# Editing a minibinder against MT3230

The target was the putative response regulatory protein MT3230 from Actinomycetes.

Target sequence: MTAAPHEAAPAPQKQETVSVLLYSDDYTTRDAVKVGVGRRASIDTPKIAWTDAATPAAVIELVENNAYDLLILDGEAAKHGGLGLCRTLKSEIYKCPPVMVLIARSQDAWLASWSEADAVVTYPLDPLELQESVADVLRARLVR

Starting binder sequence: MTEEERLYEKVEAKMDEIERVTGKPVLKTMRRIFWKATKEVLKKTLKFYKEYIAEQRAKKAARQ

Folding the sequences together gives this model.
Amino acid sequence: MTAAPHEAAPAPQKQETVSVLLYSDDYTTRDAVKVGVGRRASIDTPKIAWTDAATPAAVIELVENNAYDLLILDGEAAKHGGLGLCRTLKSEIYKCPPVMVLIARSQDAWLASWSEADAVVTYPLDPLELQESVADVLRARLVR
Amino acid sequence: MTEEERLYEKVEAKMDEIERVTGKPVLKTMRRIFWKATKEVLKKTLKFYKEYIAEQRAKKAARQ
Repeated sequence: MTAAPHEAAPAPQKQETVSVLLYSDDYTTRDAVKVGVGRRASIDTPKIAWTDAATPAAVIELVENNAYDLLILDGEAAKHGGLGLCRTLKSEIYKCPPVMVLIARSQDAWLASWSEADAVVTYPLDPLELQESVADVLRARLVR
Repeated sequence: MTEEERLYEKVEAKMDEIERVTGKPVLKTMRRIFWKATKEVLKKTLKFYKEYIAEQRAKKAARQ
């Protein structure tokens, strides 16, 4: 018997894989984030399918055409930092996914709030802090 | 208690209020980043959160 599931209004289900969009204009930053977080942020969170974006226009297009569980935006990206992009996404995208921003200095923390980011990590990127922060965002999204 | 500590407590209280109004948690990473913040950063954040909460309450009331 290979019948497809009948059409029912499904409650949110635990996912086996989450989709994470990672924005920075610097590929070494993107690599550092992916290496630091790993295949799973924590044992109790799903595997991560990464999508890279190098420009704000690519982020907007990808978010408009795809479903993501988390956006990680580099606030230090040249010329068009992820803080301004976060604010744009939160104001223009219906049910915008959770956003984590990467910032260089704690004094820019008020900008993370201003941008309506859901999470913030400061440079230098510590793998344990990255893992904990990504896991916390995913847990809040998937369990709730 | 220092002025910075007093300001931090006000910011944290606003984060708790944001959770109540929006139904979404304010995550540890957001709370932690303000722990060592300067008075200037805390004042800016507090002003923004007051405005944000007012906006969120207006949106919620409009949905009723």

Every structure and every effect on binding described here was computed, not measured.

## Mutant 1: Gly23Ala, Lys44Thr, Phe48Tyr

With alanine in place of Gly23, threonine in place of Lys44 and tyrosine in place of Phe48, predicted binding fell far below that of the starting sequence, which remained the working design. Lys44 had rested against target Trp110, and Phe48 against target Ser113 and Trp114, while Gly23 had no steady contact. The mutant could not be placed reliably, so its contacts were unknown.

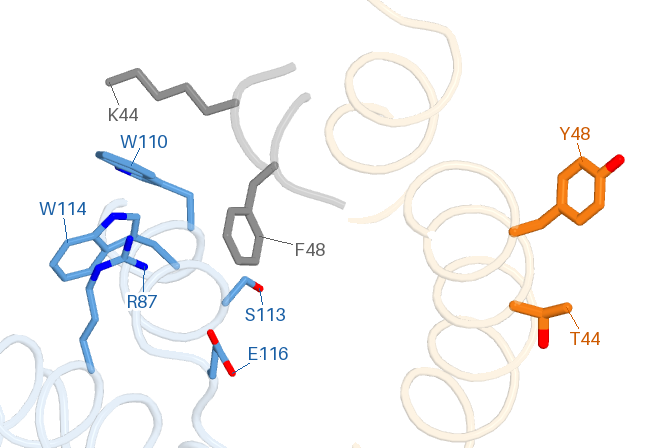
Tyr48 and Thr44 (orange) laid onto the earlier pose, with the old side chains in gray and target residues including Trp110, Ser113 and Trp114 in blue. These views use one predicted model apiece and draw its polar contacts as dashes; the description keeps to bonds found in a majority of the models.

## Mutant 2: Leu27Ala, Lys28Tyr, Val41Asn

The mutant with alanine in place of Leu27, tyrosine in place of Lys28 and asparagine in place of Val41 was predicted to be strongly affinity-reducing. Loop position 27 traded target Val137 for Ala119, and Tyr28 found no steady partner. Position 41 exchanged target Gln107 for Asp108 and Trp110, hydrogen-bonding to the aspartate. Target Trp110 also lost binder Phe34 and gained Phe48. The new contacts apparently did not repay the lost packing.

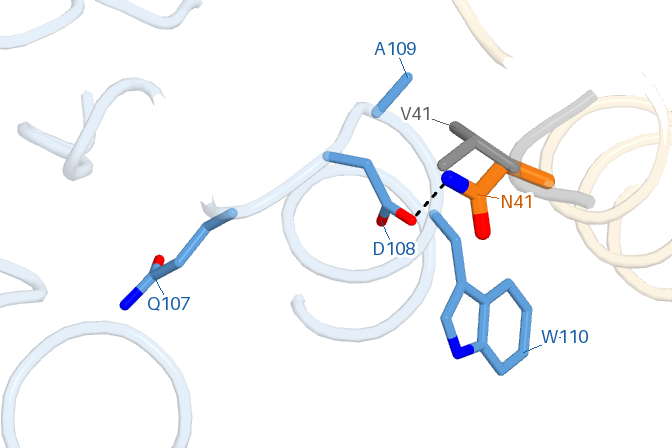
Asparagine in place of Val41, with target Gln107, Asp108 and Trp110.

## Mutant 3: Ile33Thr, Lys44Phe, Phe48His

For threonine in place of Ile33, phenylalanine in place of Lys44 and histidine in place of Phe48, the predicted outcome was a large loss of binding. No dependable pose emerged. Ile33 had covered target Ala109 and Val120, a nonpolar patch that may suit a hydroxyl poorly, though the partners of target Trp110 and Trp114 changed too.

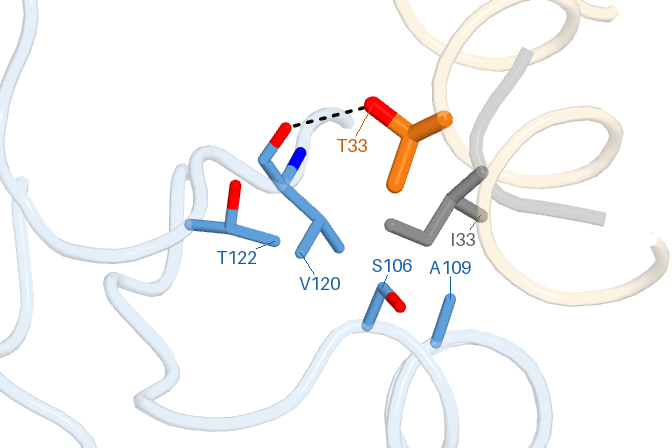
Threonine in place of Ile33, with target Ala109 and Val120.

## Mutant 4: Leu27Tyr, Thr29Ile, Phe34His

Tyrosine in place of Leu27, isoleucine in place of Thr29 and histidine in place of Phe34 were expected to weaken binding greatly. Thr29 had hydrogen-bonded to the backbone of target Val120, which an isoleucine side chain cannot do. Packing against target Val137, Ala109 and Trp110 was also at stake, but the new arrangement was too uncertain to interpret.

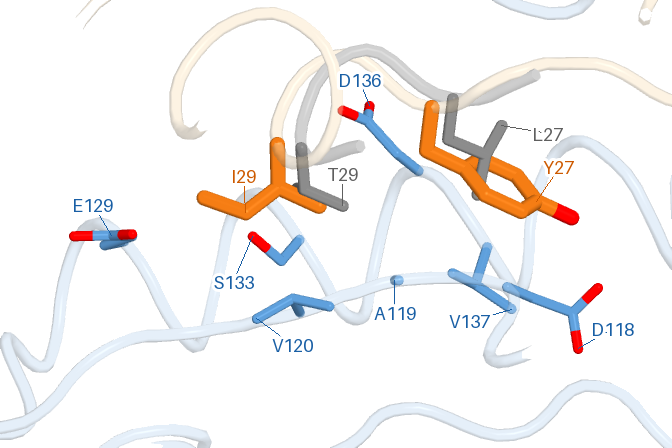
Binder Ile29 and Tyr27, with target Val120, Ser133 and Val137.

## Mutant 5: Pro25Phe, Thr29Asp, Lys44Arg

Phenylalanine in place of Pro25, aspartate in place of Thr29 and arginine in place of Lys44 put modelled binding far below the working design's, with no trustworthy pose. Pro25 had only grazed target Ala140. One possible cost was Asp29, since a charge beside target Val120 would be expensive to shield from water.

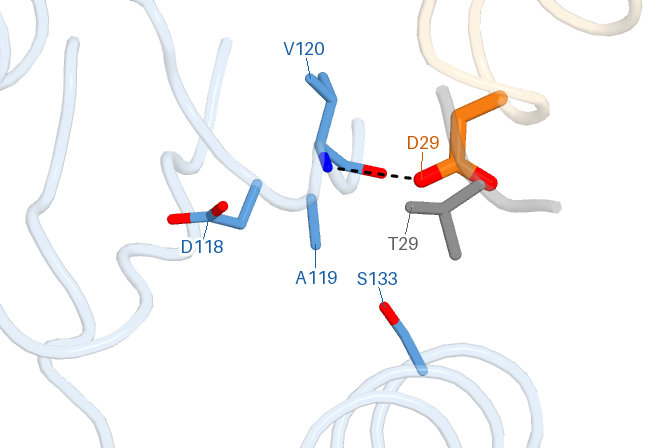
Aspartate in place of Thr29, with target Asp118, Val120 and Ser133.

## Mutant 6: Lys28Arg, Thr29Ser, Ile33Val

The mutant with arginine in place of Lys28, serine in place of Thr29 and valine in place of Ile33 was predicted to be affinity-enhancing. All three edits, in the binder's second helix, entered the working design.

Where Lys28 had merely brushed target Asp136, Arg28 lay against target Glu132 and Asp136 and formed salt bridges with both, despite the nearby positive charge of target Arg139. Ser29 kept the backbone hydrogen bond to target Val120 and shifted its packing there from target Ser133. Val33 still covered target Ala109 and Val120. Arginine's broad charged group can span two carboxylates, a plausible source of the gain, although no edit was tested alone.

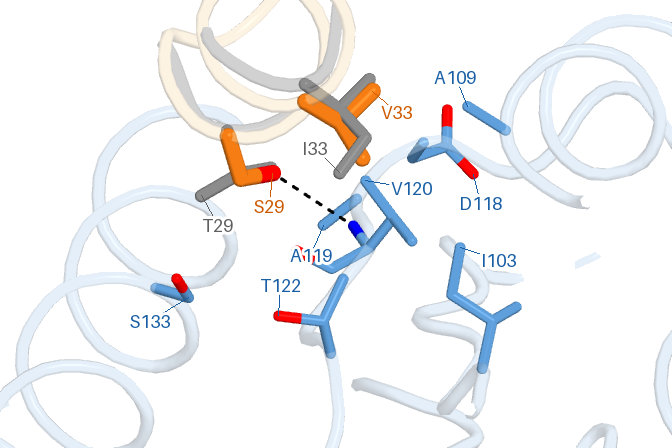
Binder Val33 and Ser29, with target Ala109, Val120 and Ser133.

## Mutant 7: Arg28Lys, Val41Leu, Tyr52Phe

For lysine in place of Arg28, leucine in place of Val41 and phenylalanine in place of Tyr52, the computed outcome was a loss of binding. Lys28 bridged only to target Glu132, and Phe52, lacking the hydroxyl, let go of target Glu116. Leu41 reached target Trp110 as well as Gln107, seemingly too little compensation.

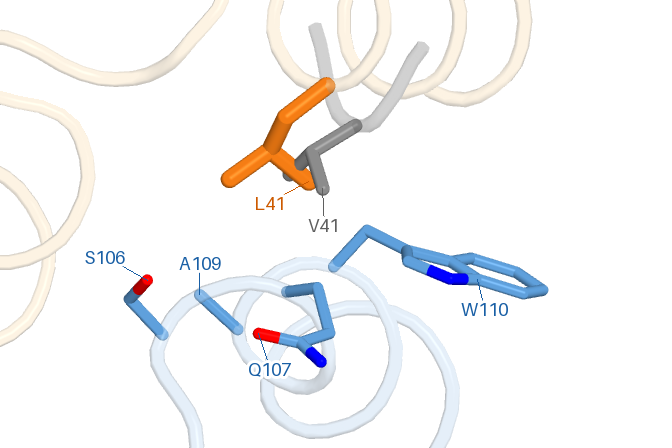
Leucine in place of Val41, with target Gln107 and Trp110.

## Mutant 8: Arg28Asn, Arg32Asn, Tyr49His

Asparagine in place of both Arg28 and Arg32, with histidine in place of Tyr49, was expected to weaken binding. In the working design, Arg32 also formed a salt bridge with target Glu132. The short, neutral asparagines gave up both arginines' bridges, and His49 only skimmed target Ser113, to which Tyr49 had hydrogen-bonded. Binder Glu55 also came near target Glu116, a possible repulsion.

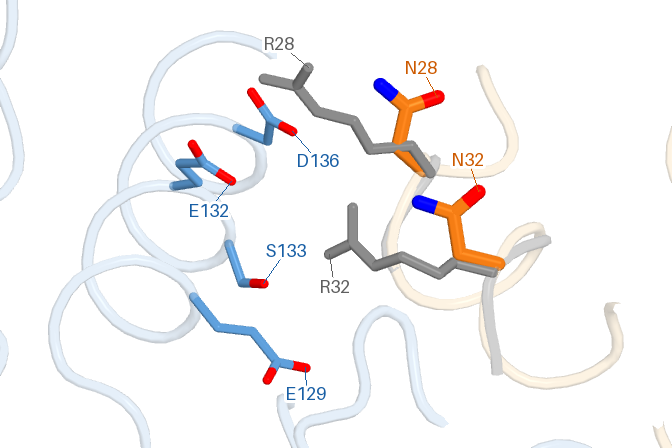
Binder Asn28 and Asn32, with target Glu132 and Asp136.

## Mutant 9: Phe34Tyr, Lys39Pro, Phe48Val

Tyrosine in place of Phe34, proline in place of Lys39 and valine in place of Phe48 put predicted binding above the working design's, and all three were carried forward.

Tyr34 retained the ring's packing against target Ala109 and Trp110 while adding hydrogen bonds to their backbone and to target Ser113. Gaining polar bonds without sacrificing packing probably helped, though the companion edits may have contributed. In the third helix, the smaller Val48 still met target Ser113 and Trp114, and position 39 had no steady contact before or after. Binder Glu55 again approached target Glu116, so that proximity did not preclude a gain.

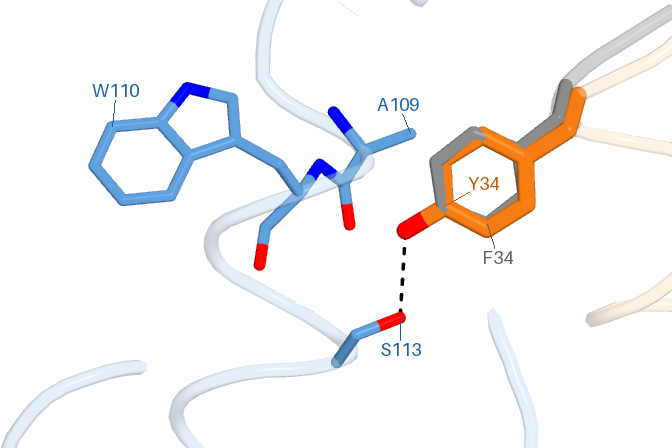
Tyrosine in place of Phe34, with target Ala109, Trp110 and Ser113.

## Mutant 10: Met30Leu, Lys44Glu, Tyr49Phe

The mutant with leucine in place of Met30, glutamate in place of Lys44 and phenylalanine in place of Tyr49 was modelled as strongly affinity-reducing, and its placement was uncertain. Flexible Met30 had nestled among target Ala112, Ser113, Asp118, Ala119 and Val120, where branched leucine may fit poorly. The other edits reversed the charge beside target Trp110 and removed a hydroxyl beside target Ser113.

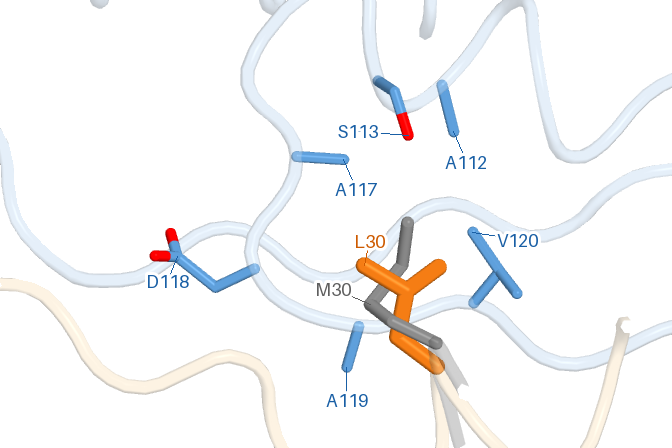
Leucine in place of Met30, with target Ala112, Ala119 and Val120.

## Mutant 11: Leu27Tyr, Arg32Tyr, Tyr34Glu

For tyrosine in place of both Leu27 and Arg32, with glutamate in place of Tyr34, the predicted outcome was a large loss of binding. No reliable complex was found. Likely costs included losing the positive charge facing target Glu132 and the ring against target Ala109 and Trp110.

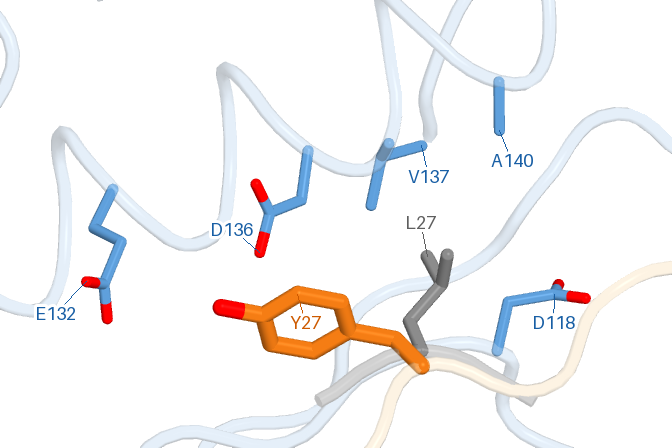
Binder Tyr27 laid onto the earlier pose, with target Asp136, Val137 and Ala140.

## Mutant 12: Leu27Arg, Arg28Glu, Arg32Ala

Arginine in place of Leu27, glutamate in place of Arg28 and alanine in place of Arg32 were expected to weaken binding severely. The pose was unresolved. In the old arrangement, target Glu132 and Asp136 would have faced a like charge instead of their salt-bridge partners, and nonpolar target Val137 a charged neighbour.

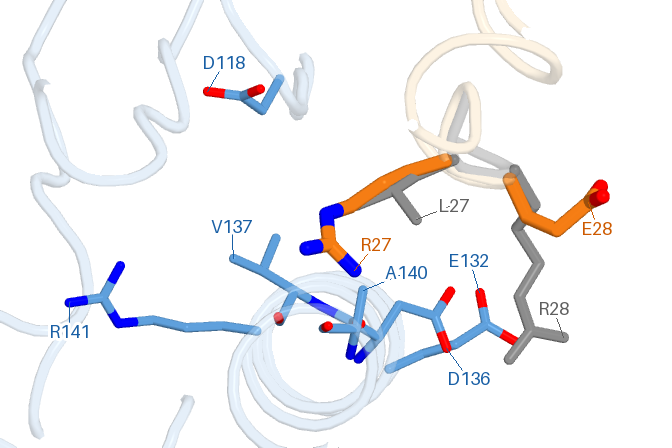
Binder Arg27 and Glu28 laid onto the earlier pose, with target Glu132, Asp136 and Val137.

## Mutant 13: Arg32Gly, Tyr34Arg, Val41Ile

Glycine in place of Arg32, arginine in place of Tyr34 and isoleucine in place of Val41 left computed binding far below the working design's. Without a credible pose, the cause could only be inferred. Glycine cannot bridge to target Glu132 and tends to loosen helices, while arginine may not reproduce tyrosine's fit against target Ala109 and Trp110.

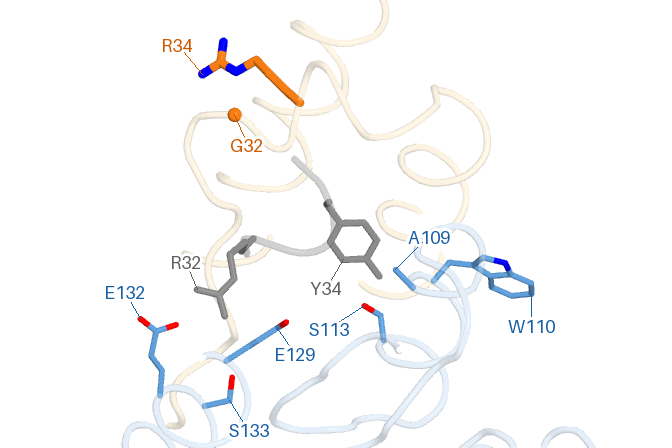
Binder Arg34 and Gly32 laid onto the earlier pose, with target Ala109, Trp110 and Glu132.

## Mutant 14: Leu27Met, Met30Lys, Lys44Arg

The mutant with methionine in place of Leu27, lysine in place of Met30 and arginine in place of Lys44 was predicted to be strongly affinity-reducing. Its contacts could not be established. Lys30 would have brought a charge into methionine's largely nonpolar site, but the milder changes beside target Val137 and Trp110 could also have mattered.

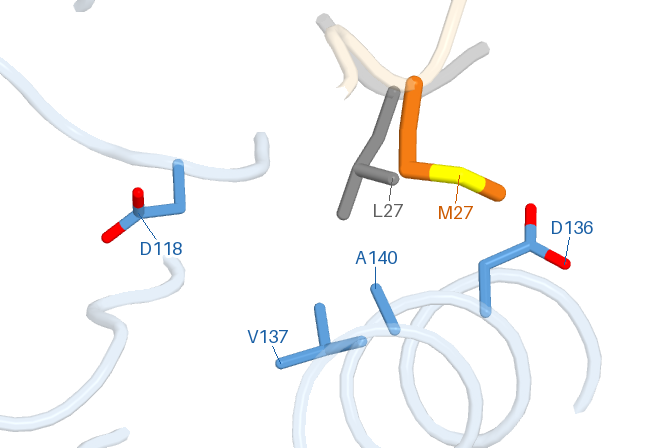
Binder Met27 laid onto the earlier pose, with target Val137 and Ala140.

## Mutant 15: Tyr34Met, Lys44Ala, Tyr49Ser

For methionine in place of Tyr34, alanine in place of Lys44 and serine in place of Tyr49, the modelled outcome was a large loss of binding, with no settled pose. The original side chains had all touched target Trp110 or Ser113, so removing two rings and a long chain probably left that surface poorly covered.

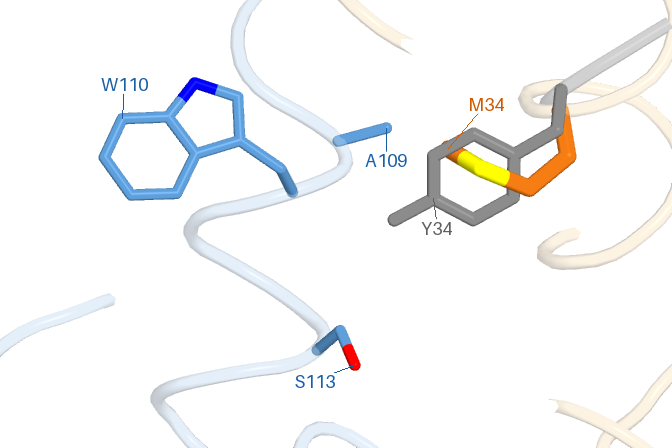
Methionine in place of Tyr34, with target Ala109, Trp110 and Ser113.

## Mutant 16: Arg32Tyr, Tyr34Phe, Thr45Ser

Tyrosine in place of Arg32, phenylalanine in place of Tyr34 and serine in place of Thr45 were expected to weaken binding greatly. Phe34 still lay against target Ala109 and Trp110 but made none of tyrosine's hydrogen bonds. Position 32 lost its bridge to target Glu132, and binder Met30 lost target Ser113. Ser45, like threonine, only grazed the target. Much of the packing survived, suggesting that the polar interactions mattered.

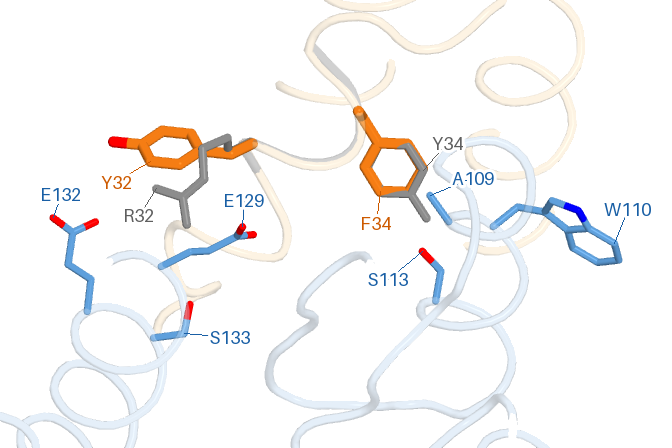
Binder Phe34 and Tyr32, with target Trp110, Ser113 and Glu132.

## Mutant 17: Met1Gln, Ser29Arg, Arg32Lys

Glutamine in place of Met1, arginine in place of Ser29 and lysine in place of Arg32 put predicted binding far below the working design's. Position 1 had no steady contact either way. Arg29 bridged to target Glu132 and Asp136 and hydrogen-bonded to target Ser133, but the bond to target Val120 disappeared, as did the salt bridges from binder positions 28 and 32. The new arginine seemed to take over its neighbours' partners while giving up a backbone anchor.

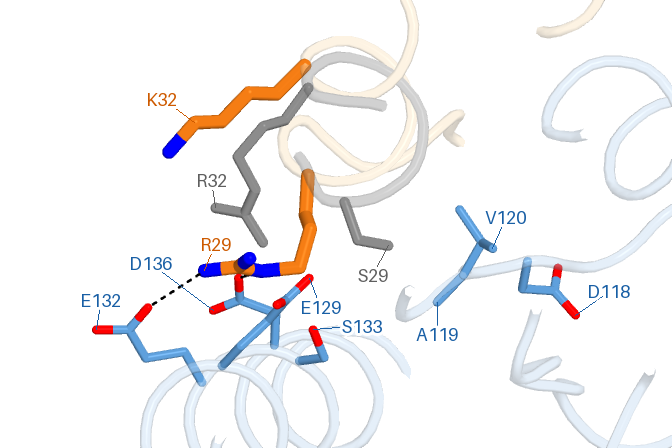
Binder Arg29 and Lys32, with target Val120, Glu132, Ser133 and Asp136.

## Mutant 18: Arg28Lys, Val41Asp, Lys44Glu

The mutant with lysine in place of Arg28, aspartate in place of Val41 and glutamate in place of Lys44 was computed to be strongly affinity-reducing and could not be positioned reliably. Val41 and Lys44 had leaned on target Gln107 and Trp110, respectively, and water-loving carboxylates may pack poorly there. Lysine at 28 had earlier managed only one of arginine's salt bridges.

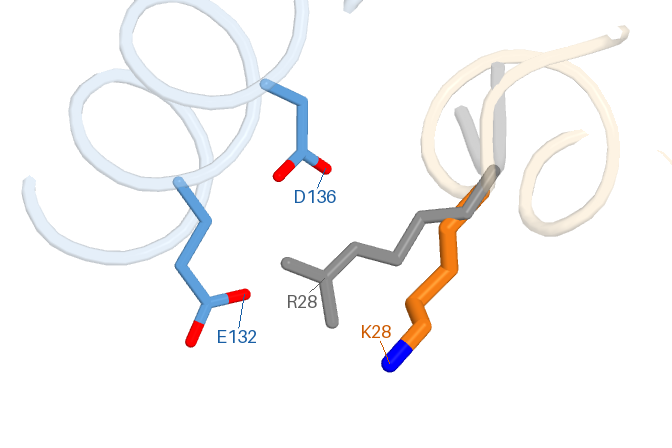
Lysine in place of Arg28, with target Glu132 and Asp136.

## What this target wants from a binder

The best design was mutant 9, predicted to bind far better than the start and modelled with a confident interface. It carried Arg28, Ser29, Val33, Tyr34, Pro39 and Val48.

Final sequence: MTEEERLYEKVEAKMDEIERVTGKPVLRSMRRVYWKATPEVLKKTLKVYKEYIAEQRAKKAARQ

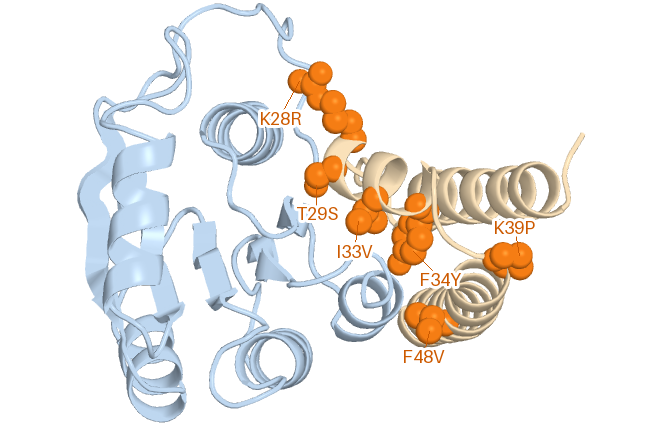
The whole final complex, with the target pale blue, the binder pale orange and side chains that differ from the start as orange spheres.

Because edits always came in groups, the preferences at single positions are inferences. Along the binder's second helix, the predictions favored arginines at 28 and 32 facing target Glu132, with Arg28 also reaching target Asp136, and a small hydroxyl side chain at 29 for the backbone of target Val120. They favored methionine at 30 and a branched nonpolar residue at 33 around that same valine. At 34 they favored tyrosine, which combined packing with hydrogen bonds around target Ala109, Trp110 and Ser113.

Around this core, the predictions favored keeping binder Leu27 against target Val137 and, in the third helix, Val41 against target Gln107, Lys44 against target Trp110, Tyr49 against target Ser113 and Tyr52 against target Glu116. Valine sufficed at 48 beside target Trp114, and the contacts revealed no role for binder Pro39.

The predictions disfavored mutants that removed either arginine, put a charge at 29, 30 or 34, or stripped the hydroxyls from the interface tyrosines. Every mutant that replaced binder Leu27, Met30 or Lys44 fared far worse. Both predicted gains came from designs that added polar interactions while keeping the core packing and the backbone hydrogen bond intact.